Antibody Fv variants against an archaeal ribonuclease P protein

The target is archaeal ribonuclease P protein component 1: MITPHNILRHELIGLKVEIVSSPNKSLVGIKGRVVDETRNMLFIETEKKVVKIPKALAVFLFHLDNCKVKVDGRLLIGRPEERLKKKIKPLYPY

The starting Fv, with VH and VL each numbered sequentially, is: VH: EVQLVQSGAEVKEPGSSVKVSCKASGGSFGSIPISWVRQAPGQGLEWMGVIQISTGTTNYAQKFQGRVTITADESTTTVYMELSSLRSDDTALYYCARDLNVLTMSGYLIKILDPWGQGTLVTVSS VL: AIRMTQSPSSLSASVGDRVTITCRASQSVEYYLNWYQQKPGKAPKVLIYGADNLESGVPSRFSGSGSGTDFTLTISRLQPEDFATYYCQQSYSREFSFGGGTKVEIK

Here is the predicted structure of the unmutated complex.
């Protein structure tokens, strides 16, 4: 099960996602489901088409089972196996 | 795009209870944890508690433990906060807000409150 | 609950001024500290999360710093729209808490 604590180390295919911020304002509001990813790109199937989004150009809001998590796409650079080394501090440290 | 719309103002007598509603739209209801925060006139913000809608799990501030009950109704996409045994110092603007997880660039997972409802004024007459 | 102490409780400043607001926690909250802005008649909105991360759409004149128990919000060149009340909030414990607020007023 994907969680806010493991999302950086997890494959993203199948997740619902929305772009909430970008230096390229035309990307803001794009939403759909992740259908593929590469080191630098996220492919999002919208209602109309699949769009190819540079990870580094967007802040993503991922919809998980029990919560949502906002992630700067620069944290998502790399394929899942490359991201396995990333550490996330716990939400409730004690 | 998520919006939280709260029920209207209420005037209550001491010793009674109030139940304030918060209707969510524009997102998945089951994945939206909701906090309640109040603000007495001219005063600061006071966190009251949170509900995890998908599990029904709640966590209340110690000050309100035993008086506050937060519930959710999935069929109407609405969260409720009930405060019992009202006193005059419970007069306040009551907000609901979504708990949102944000991942910082330095690797911290942070909860923020975003967005907030418009607030519901509860006045407890003396 | 973790007590959050803000200072000053209010201040008067002119457009263009540099404004500094402090927040002290009764115990370490590490970096789990957020700042909110509230304008009269409006709900609060988040400005800074995790001590020093600027929320999307917030002007770069806002900055945050600190860790552990001592935190600072700085507005480098105060603008007319920045006259508001500012709150710090810790999310370190399961029971969140806010500072008492700092009202920034026009001089």
């Amino acid at each position: 099960m994907i969680t806010p604590h493991n999302i950086l180390r997890h494959e993203l295919i199948g997740l619902k996602v929305e772009i909430v911020s970008s230096p390229n304002k035309s990307l803001v509001g794009i939403k759909g489901r992740v259908v593929d990813e590469t080191r630098n790109m996220l492919f999002i199937e919208t209602e109309k088409k699949v769009v190819k989004i540079p990870k580094a150009l967007a802040v993503f809001l991922f919809h998980l089972d029990n919560c949502k998590v906002k992630v700067d796409g620069r944290l998502l650079i790399g394929r899942p196996e490359e991201r396995l080394k990333k550490k996330i501090k716990p939400l409730y440290p004690y | 795009e998520v919006q939280l719309v709260q029920s209207g103002a209420e005037v209550k007598e001491p010793g009674s209870s109030v139940k304030v509603s918060c209707k969510a739209s524009g997102g998945s209801f089951g994945s939206i944890p909701i906090s309640w925060v109040r603000q007495a006139p001219g005063q600061g913000l006071e966190w009251m508690g949170v509900i995890q809608i998908s599990t029904g799990t709640t966590n209340y501030a110690q000050k309100f433990q035993g008086r506050v009950t937060i519930t959710a109704d999935e069929s109407t996409t609405t969260v409720y906060m009930e405060l019992s045994s009202l006193r005059s110092d419970d007069t306040a603007l009551y907000y609901c807000a979504r708990d949102l997880n944000v991942l910082t660039m330095s690797g911290y997972l942070i909860k923020i409150l975003d967005p907030w409802g418009q607030g519901t004024l509860v006045t407890v007459s003396s | 609950a973790i007590r959050m102490t803000q200072s000053p409780s209010s201040l008067s400043a002119s457009v263009g001024d540099r404004v500094t607001i402090t927040c002290r926690a009764s115990q370490s909250v590490e970096y789990y500290l957020n700042w909110y802005q509230q304008k009269p008649g409006k709900a609060p909105k988040v400005l800074i999360y995790g001590a020093d991360n600027l929320e999307s759409g917030v002007p770069s004149r806002f900055s945050g710093s600190g860790s552990g128990t001592d935190f600072t919000l700085t507005i480098s060149r105060l603008q007319p729209e920045d006259f508001a009340t500012y709150y710090c909030q810790q999310s370190y414990s399961r029971e969140f808490s806010f500072g008492g607020g700092t009202k920034v007023e026009i001089k």

Every structure and binding outcome here comes from computation, and none has been measured.

1. The predicted effect of VH M105E + VH K111Y + VL Y92V is that binding gets much weaker. In the parent (the best design so far), VH Met105 packs against target Asp72, Arg74 and Leu75, VH Lys111 lies against target Leu91 and Tyr92, and VL Tyr92 grazes the target's C-terminus. The variant cannot be placed reliably on the target, so there are no new contacts to read. A carboxylate beside Asp72 and Leu75 is a plausible problem, but any of the changes could be responsible.

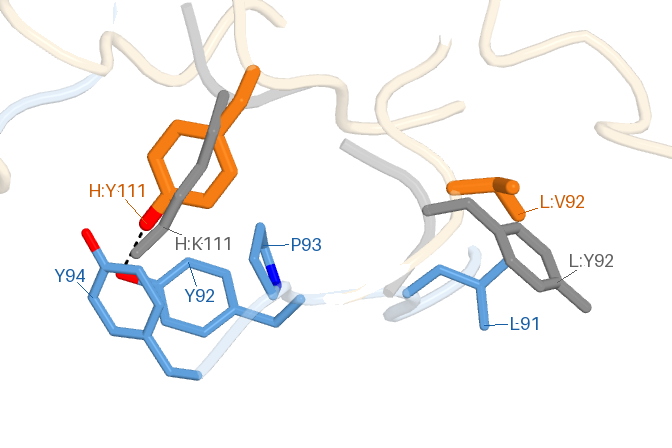
VH K111Y and VL Y92V beside target Leu91, Tyr92, Pro93 and Tyr94, with old side chains in gray, new ones in orange and target residues in blue. In every panel, a dashed line is a polar contact in that particular model; the description keeps to bonds found in a majority of the models.

2. If VH L109F is tested, it should come out far behind the parent. In CDR-H3, Leu109 nestles against target Pro4, His5 and Leu91, whereas the phenylalanine leaves these for target Val69. The hydrogen bonds from VH Gly107 and VL Tyr32 to the backbone of target Lys89 and Pro90 also go. I suspect the site is shaped for leucine, and the rigid ring unsettles its neighbors.

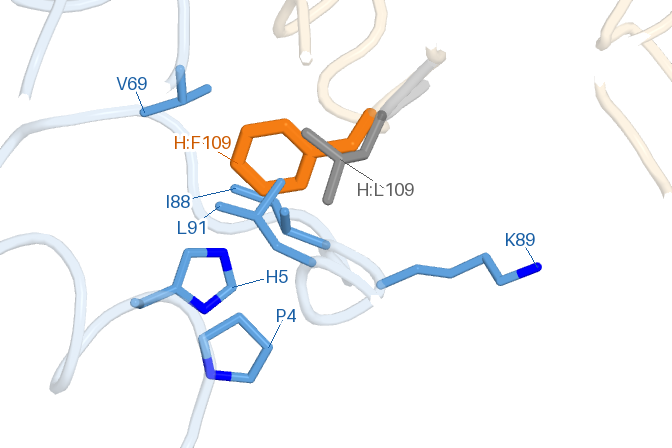
VH L109F with target Pro4, His5, Val69 and Leu91.

3. Here VH G30S + VH M105E + VL Y32W is examined, and predicted binding is sharply diminished. Again no trustworthy complex emerges. VH Gly30 has no stable contact to lose, but tryptophan lacks the hydroxyl with which VL Tyr32 can bond to the backbone of target Pro90. Both variants carrying VH Glu105 have now lost their footing, which makes it a suspect, though neither isolates it.

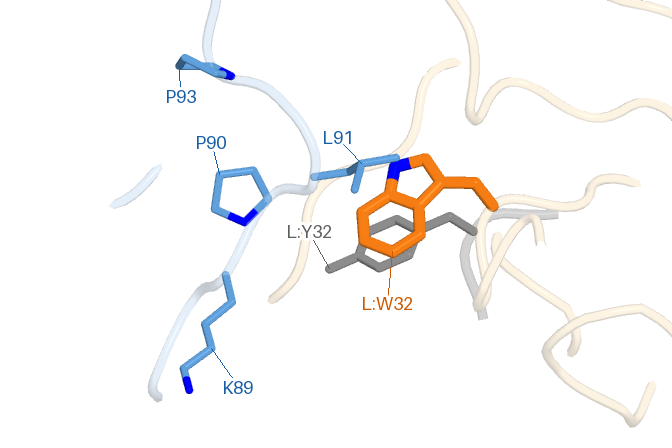
VL Y32W near target Lys89, Pro90, Leu91 and Pro93.

4. The way I read the model, VH S28Y + VH Y108M + VL S56W is a loss for binding. VH Tyr28 gains packing on target His63 and a backbone hydrogen bond to target Lys68. VL Trp56 trades the serine's hydrogen bond to target Ser21 for packing along Ser21, Ser22 and Pro23. However, VH Met108 only brushes target Lys89, where the tyrosine packed, and the bonds from VH Gly107 and VL Tyr32 disappear. The extra aromatic contact apparently cannot pay for a looser hold around Lys89.

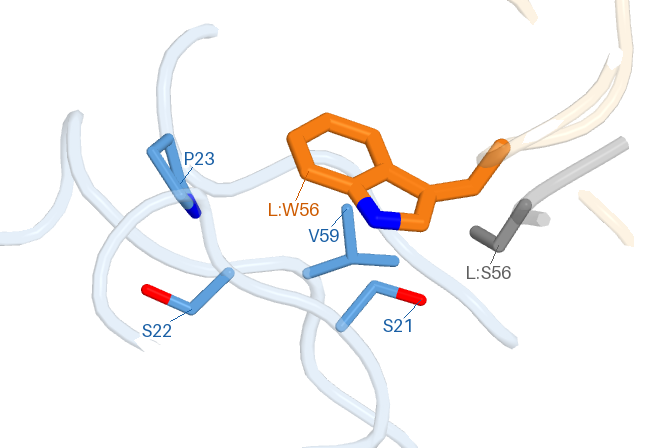
VL S56W against target Ser21, Ser22 and Pro23.

5. As a result of VH M105P + VH K111R + VL R94S, predicted affinity decreases. VH Pro105 hardly reaches target Leu75 and gives up Asp72 and Arg74. VH Arg111 keeps target Leu91 while exchanging Tyr92 for Tyr94, VL Ser94 picks up target Tyr92, and VL Tyr32 loses its hydrogen bond. Proline is short and constrains the backbone, so it may be the costly change, but the effects cannot be separated.

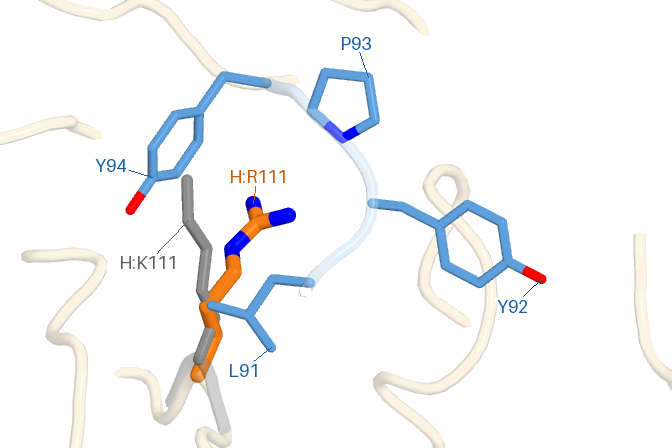
VH K111R with target Leu91, Tyr92, Pro93 and Tyr94.

6. The predicted effect of VH G27Y + VH L109S + VL S93V is much weaker binding. VH Tyr27 finds no steady partner and VL Val93 remains marginal. VH Ser109 keeps target Leu91 but loses Pro4 and His5, and the backbone bond between VH Gly107 and target Lys89 breaks, although VH Ser31 gains a hold on target Lys68. Taken with the phenylalanine, this suggests that position 109 needs both the size and the nonpolar character of leucine.

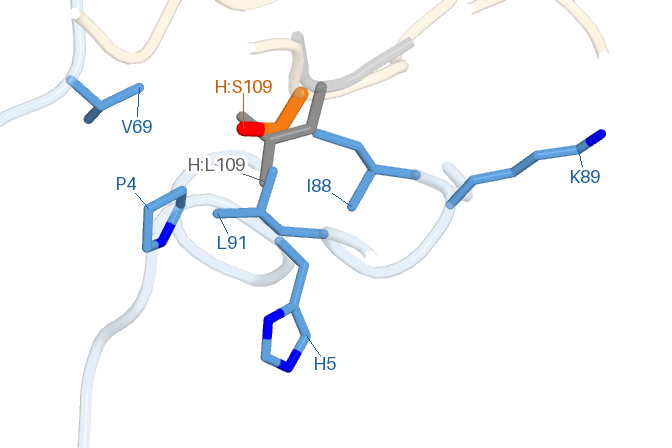
VH L109S with target Pro4, His5, Lys89 and Leu91.

7. If VH I32D is tested, it should come out ahead of the parent. The isoleucine in CDR-H1 only skims target Lys68. Aspartate packs against that lysine, forms a salt bridge with it and hydrogen bonds to its backbone. With VH Arg98 also close to Lys68, a negative charge probably relieves an uncomfortably positive spot. VL Ser56 loses its bond to target Ser21, but the variant becomes the parent.

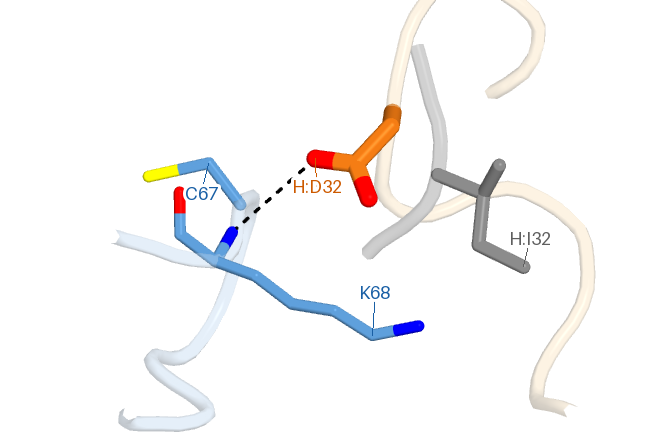
VH I32D beside target Cys67 and Lys68.

8. Here VH M105L is examined, and modelled binding is enhanced. Leucine touches the same target residues as methionine: Asp72, Arg74 and Leu75. Elsewhere, VL Tyr32 and VL Tyr92 gain packing on the target's C-terminal tail, while VH Val50, VH Leu109 and VL Arg94 lose some packing. The contacts do not clearly explain the gain. Leucine may offer the nonpolar reach that glutamate and proline lack, with less flexibility to surrender than methionine. It is carried forward.

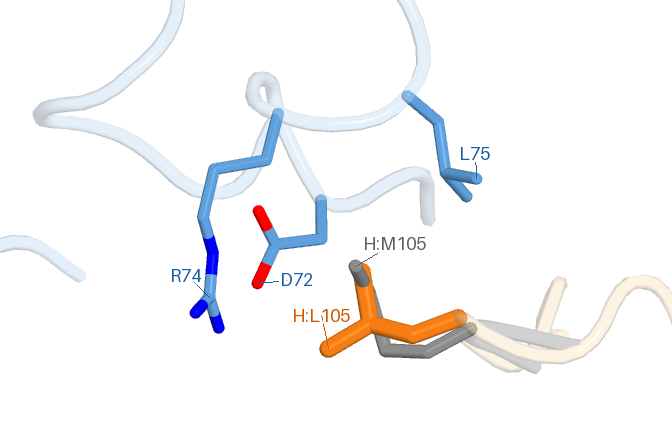
VH M105L against target Asp72, Arg74 and Leu75.

9. As I see it, VL E55R is a large predicted loss for binding. Glu55 in CDR-L2 forms a salt bridge with target Lys70, and arginine puts a positive charge beside that lysine instead. VH Ser31 and VL Phe96 also lose packing. Turning attraction into repulsion is the natural explanation, especially as CDR-H3 bonds to the backbone of the same lysine.

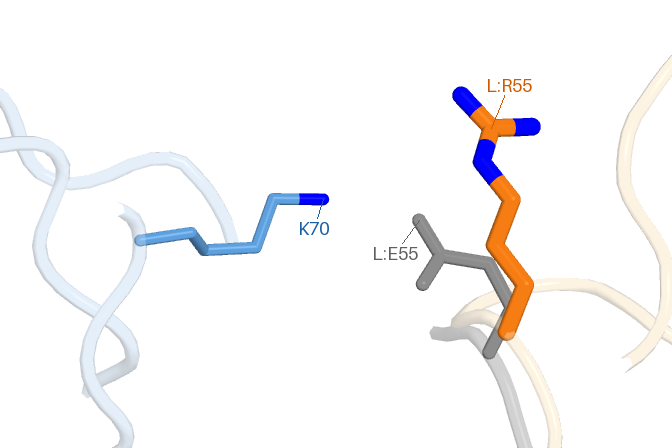
VL E55R beside target Lys70.

10. As a result of VH V102W, affinity is expected to fall. The valine packs on target Lys70, and tryptophan keeps that contact while reaching target Val59. VH Asn101 and VH Leu109 gain contacts too, but VH Ser31 loses target Cys67 and VL Phe96 loses target Tyr92. The cause is not obvious, though the bulky indole may shift how the Fv sits.

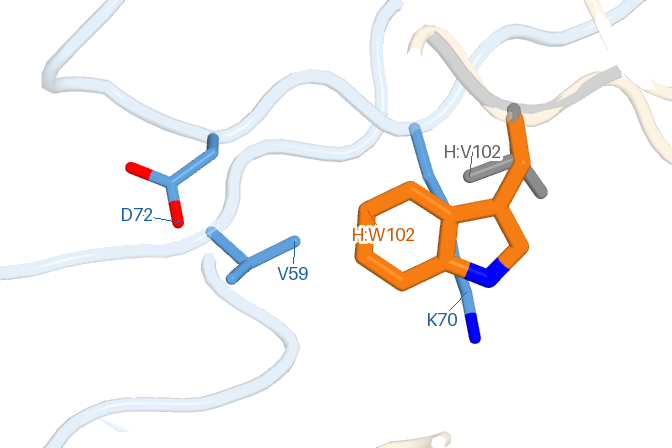
VH V102W with target Val59, Lys70 and Asp72.

11. The expected effect of VH G30K + VH N101Y + VL R94Q is stronger binding. VH Tyr101 gives up the asparagine's hydrogen bond to the backbone of target Lys68, but extends its packing from target Val69 to Pro4 and Cys67 and keeps the backbone bond with Lys70. VH Lys30 just reaches target Asn66, and VL Gln94 packs on target Tyr92 as arginine did. VH Glu1 gains a salt bridge to Lys68, while VH Asp32 loses its bond to that residue's backbone. A ring covering a nonpolar patch is my preferred explanation, though it is not isolated. All three changes are kept.

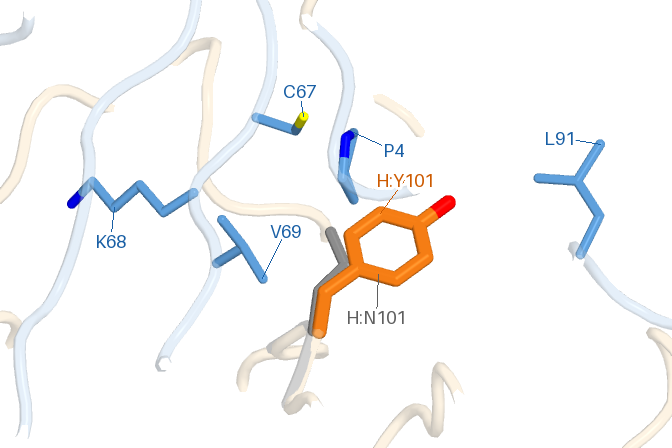
VH N101Y with target Pro4, Cys67, Lys68 and Val69.

12. If VH Q52I is tested, it should come out level with the parent. The glutamine in CDR-H2 has no lasting contact, while isoleucine packs on target Asn66. New hydrogen bonds appear from VH Ser28, Ser31 and Tyr101 to target His63, Leu64 and Lys68, respectively. A nonpolar group probably earns little against asparagine, but why the added bonds bring nothing is unclear. The parent stays.

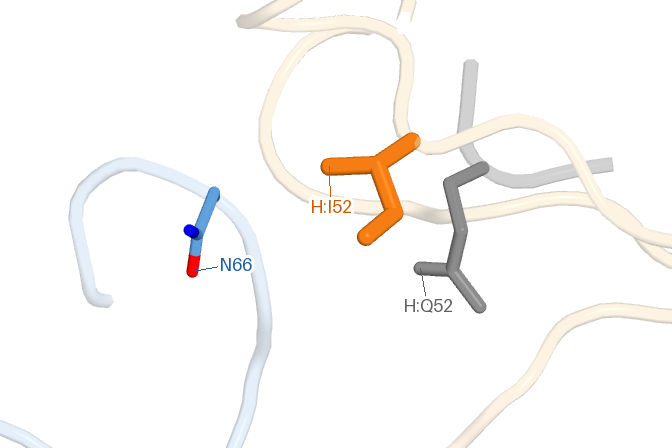
VH Q52I beside target Asn66.

13. Here VH S106N is examined, and predicted binding is essentially unaffected. Neither residue engages the target consistently, so this CDR-H3 position seems to tolerate a small polar swap. The bond from VL Ser56 to target Ser21 drops out, as it did in variant 7, and looks dispensable. The change is not retained.

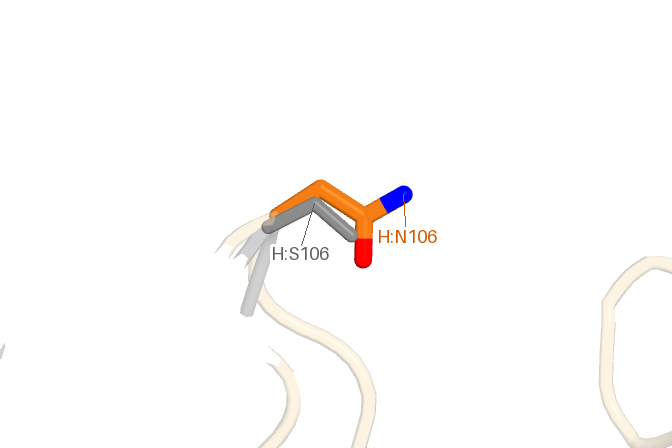
VH S106N, with no target residue close enough to be drawn.

14. By my reading of the prediction, VH S31E + VL Y92M + VL S93T makes little difference to binding. VH Glu31 keeps the serine's packing on target Cys67 and Lys68, adds Asn66 and His63, and hydrogen bonds to the histidine. VL Met92 loses the tyrosine's packing on target Pro93 and Tyr94, and VL Thr93 stays peripheral. A gain and a loss may cancel, or neither may matter much. The parent is unchanged.

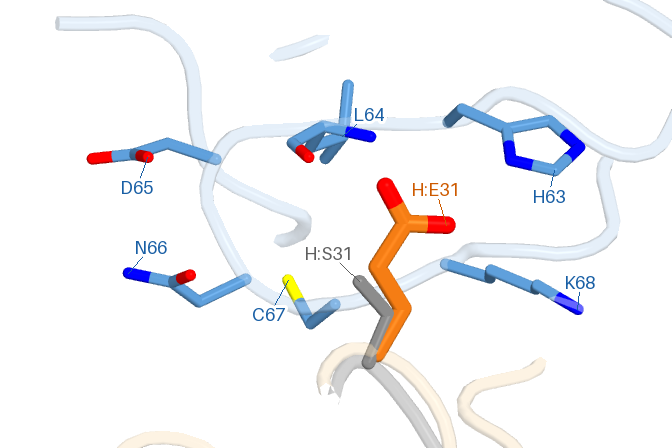
VH S31E with target His63, Asn66, Cys67 and Lys68.

15. As a result of VH Y101F + VH G107L + VL Y92F, predicted affinity holds. VH Phe101 covers the same patch as tyrosine and adds a backbone bond with target Lys68. VH Leu107 retains the glycine's backbone bond with target Lys89 and packs on Lys87, and CDR-H1 gains hydrogen bonds. Against that, VL Phe92 lets go of the target's tail, VH Leu103 loses target Val69 and VH Leu105 loses target Arg74. The effects may offset one another, and none of the changes is taken on.

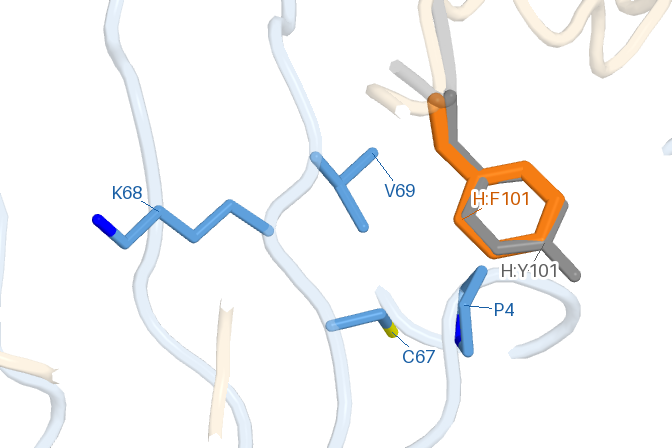
VH Y101F with target Pro4, Cys67, Lys68 and Val69.

16. The computed effect of VH S54G + VH D99L + VH G107L is that binding gets stronger. VH Gly54 retreats from target Asn66, and VH position 99 has no steady contact before or after. VH Leu107 now packs on target Leu75 as well as Lys87, with its backbone bond to Lys89 intact. VH Ser28 and Ser31 gain hydrogen bonds along target His63, Leu64 and Asp65, but these also appear in the neutral variant 15. The added contact with Leu75 could matter, as could an indirect effect of the other changes on loop shape. The three go forward together.

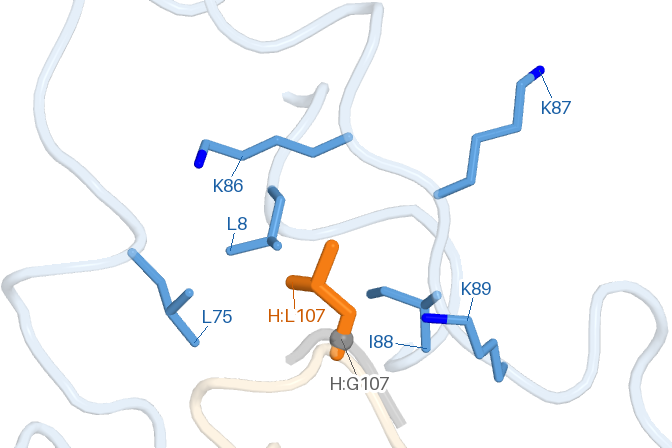
VH G107L with target Leu75, Lys87, Ile88 and Lys89.

17. If VH Y101F is tested alone, it should come out about even with the parent. Both rings pack on target Pro4, Cys67 and Val69, and both residues make backbone bonds with Lys68 and Lys70. The hydroxyl therefore seems to add little, leaving the ring and main chain to do the work. Tyrosine stays.

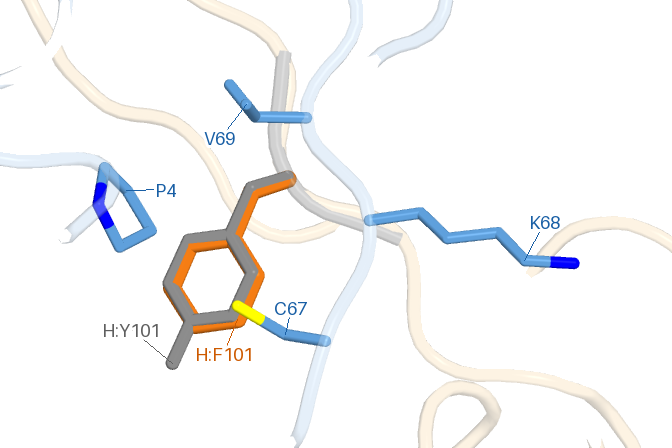
VH Y101F against target Pro4, Cys67, Lys68 and Val69.

The best design overall is variant 16, which is predicted to bind far better than the start, with a confidently modelled interface. It carries VH G30K + I32D + S54G + D99L + N101Y + M105L + G107L and VL R94Q.

Its sequence is: VH: EVQLVQSGAEVKEPGSSVKVSCKASGGSFKSDPISWVRQAPGQGLEWMGVIQIGTGTTNYAQKFQGRVTITADESTTTVYMELSSLRSDDTALYYCARLLYVLTLSLYLIKILDPWGQGTLVTVSS VL: AIRMTQSPSSLSASVGDRVTITCRASQSVEYYLNWYQQKPGKAPKVLIYGADNLESGVPSRFSGSGSGTDFTLTISRLQPEDFATYYCQQSYSQEFSFGGGTKVEIK

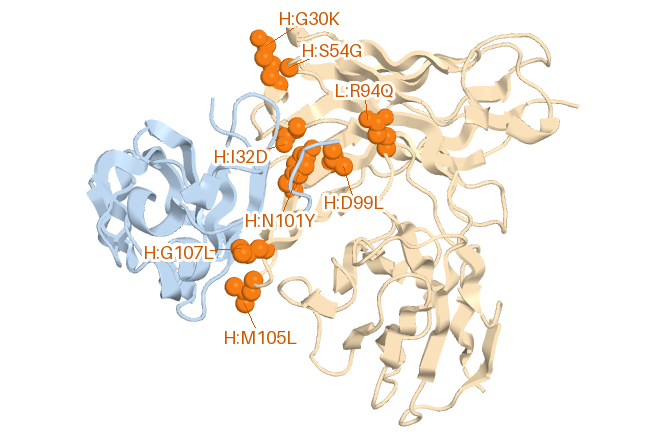
The final complex, with the target in pale blue, the binder in pale orange and side chains that differ from the start as orange spheres.

The predictions favor a binder whose CDR-H3 pairs backbone to backbone with the target's Lys68 to Lys70 strand and with Lys89, and sets nonpolar side chains around those bonds. That means an aromatic ring, tyrosine or phenylalanine, at VH 101, a compact valine at VH 102, and leucine at VH 105 and 109. VH Leu103, packed on target Leu8, Val71, Leu75 and Ile88, looks central but was never varied. VH Leu107 and Tyr108 cover the stretch from target Lys87 to Lys89, although their separate contributions are unresolved.

The models also favor acidic partners for the strand's lysines: VH Asp32 for target Lys68 and VL Glu55 for target Lys70. They argue against a positive charge at VL 55, tryptophan at VH 102 and phenylalanine at VH 109. Glutamate or proline at VH 105 and serine at VH 109 are also best avoided, though the evidence comes only from combined changes. Extra contacts around target His63 and Asn66 bring no clear predicted benefit, so the priority is well-fitted CDR-H3 packing and complementary charge.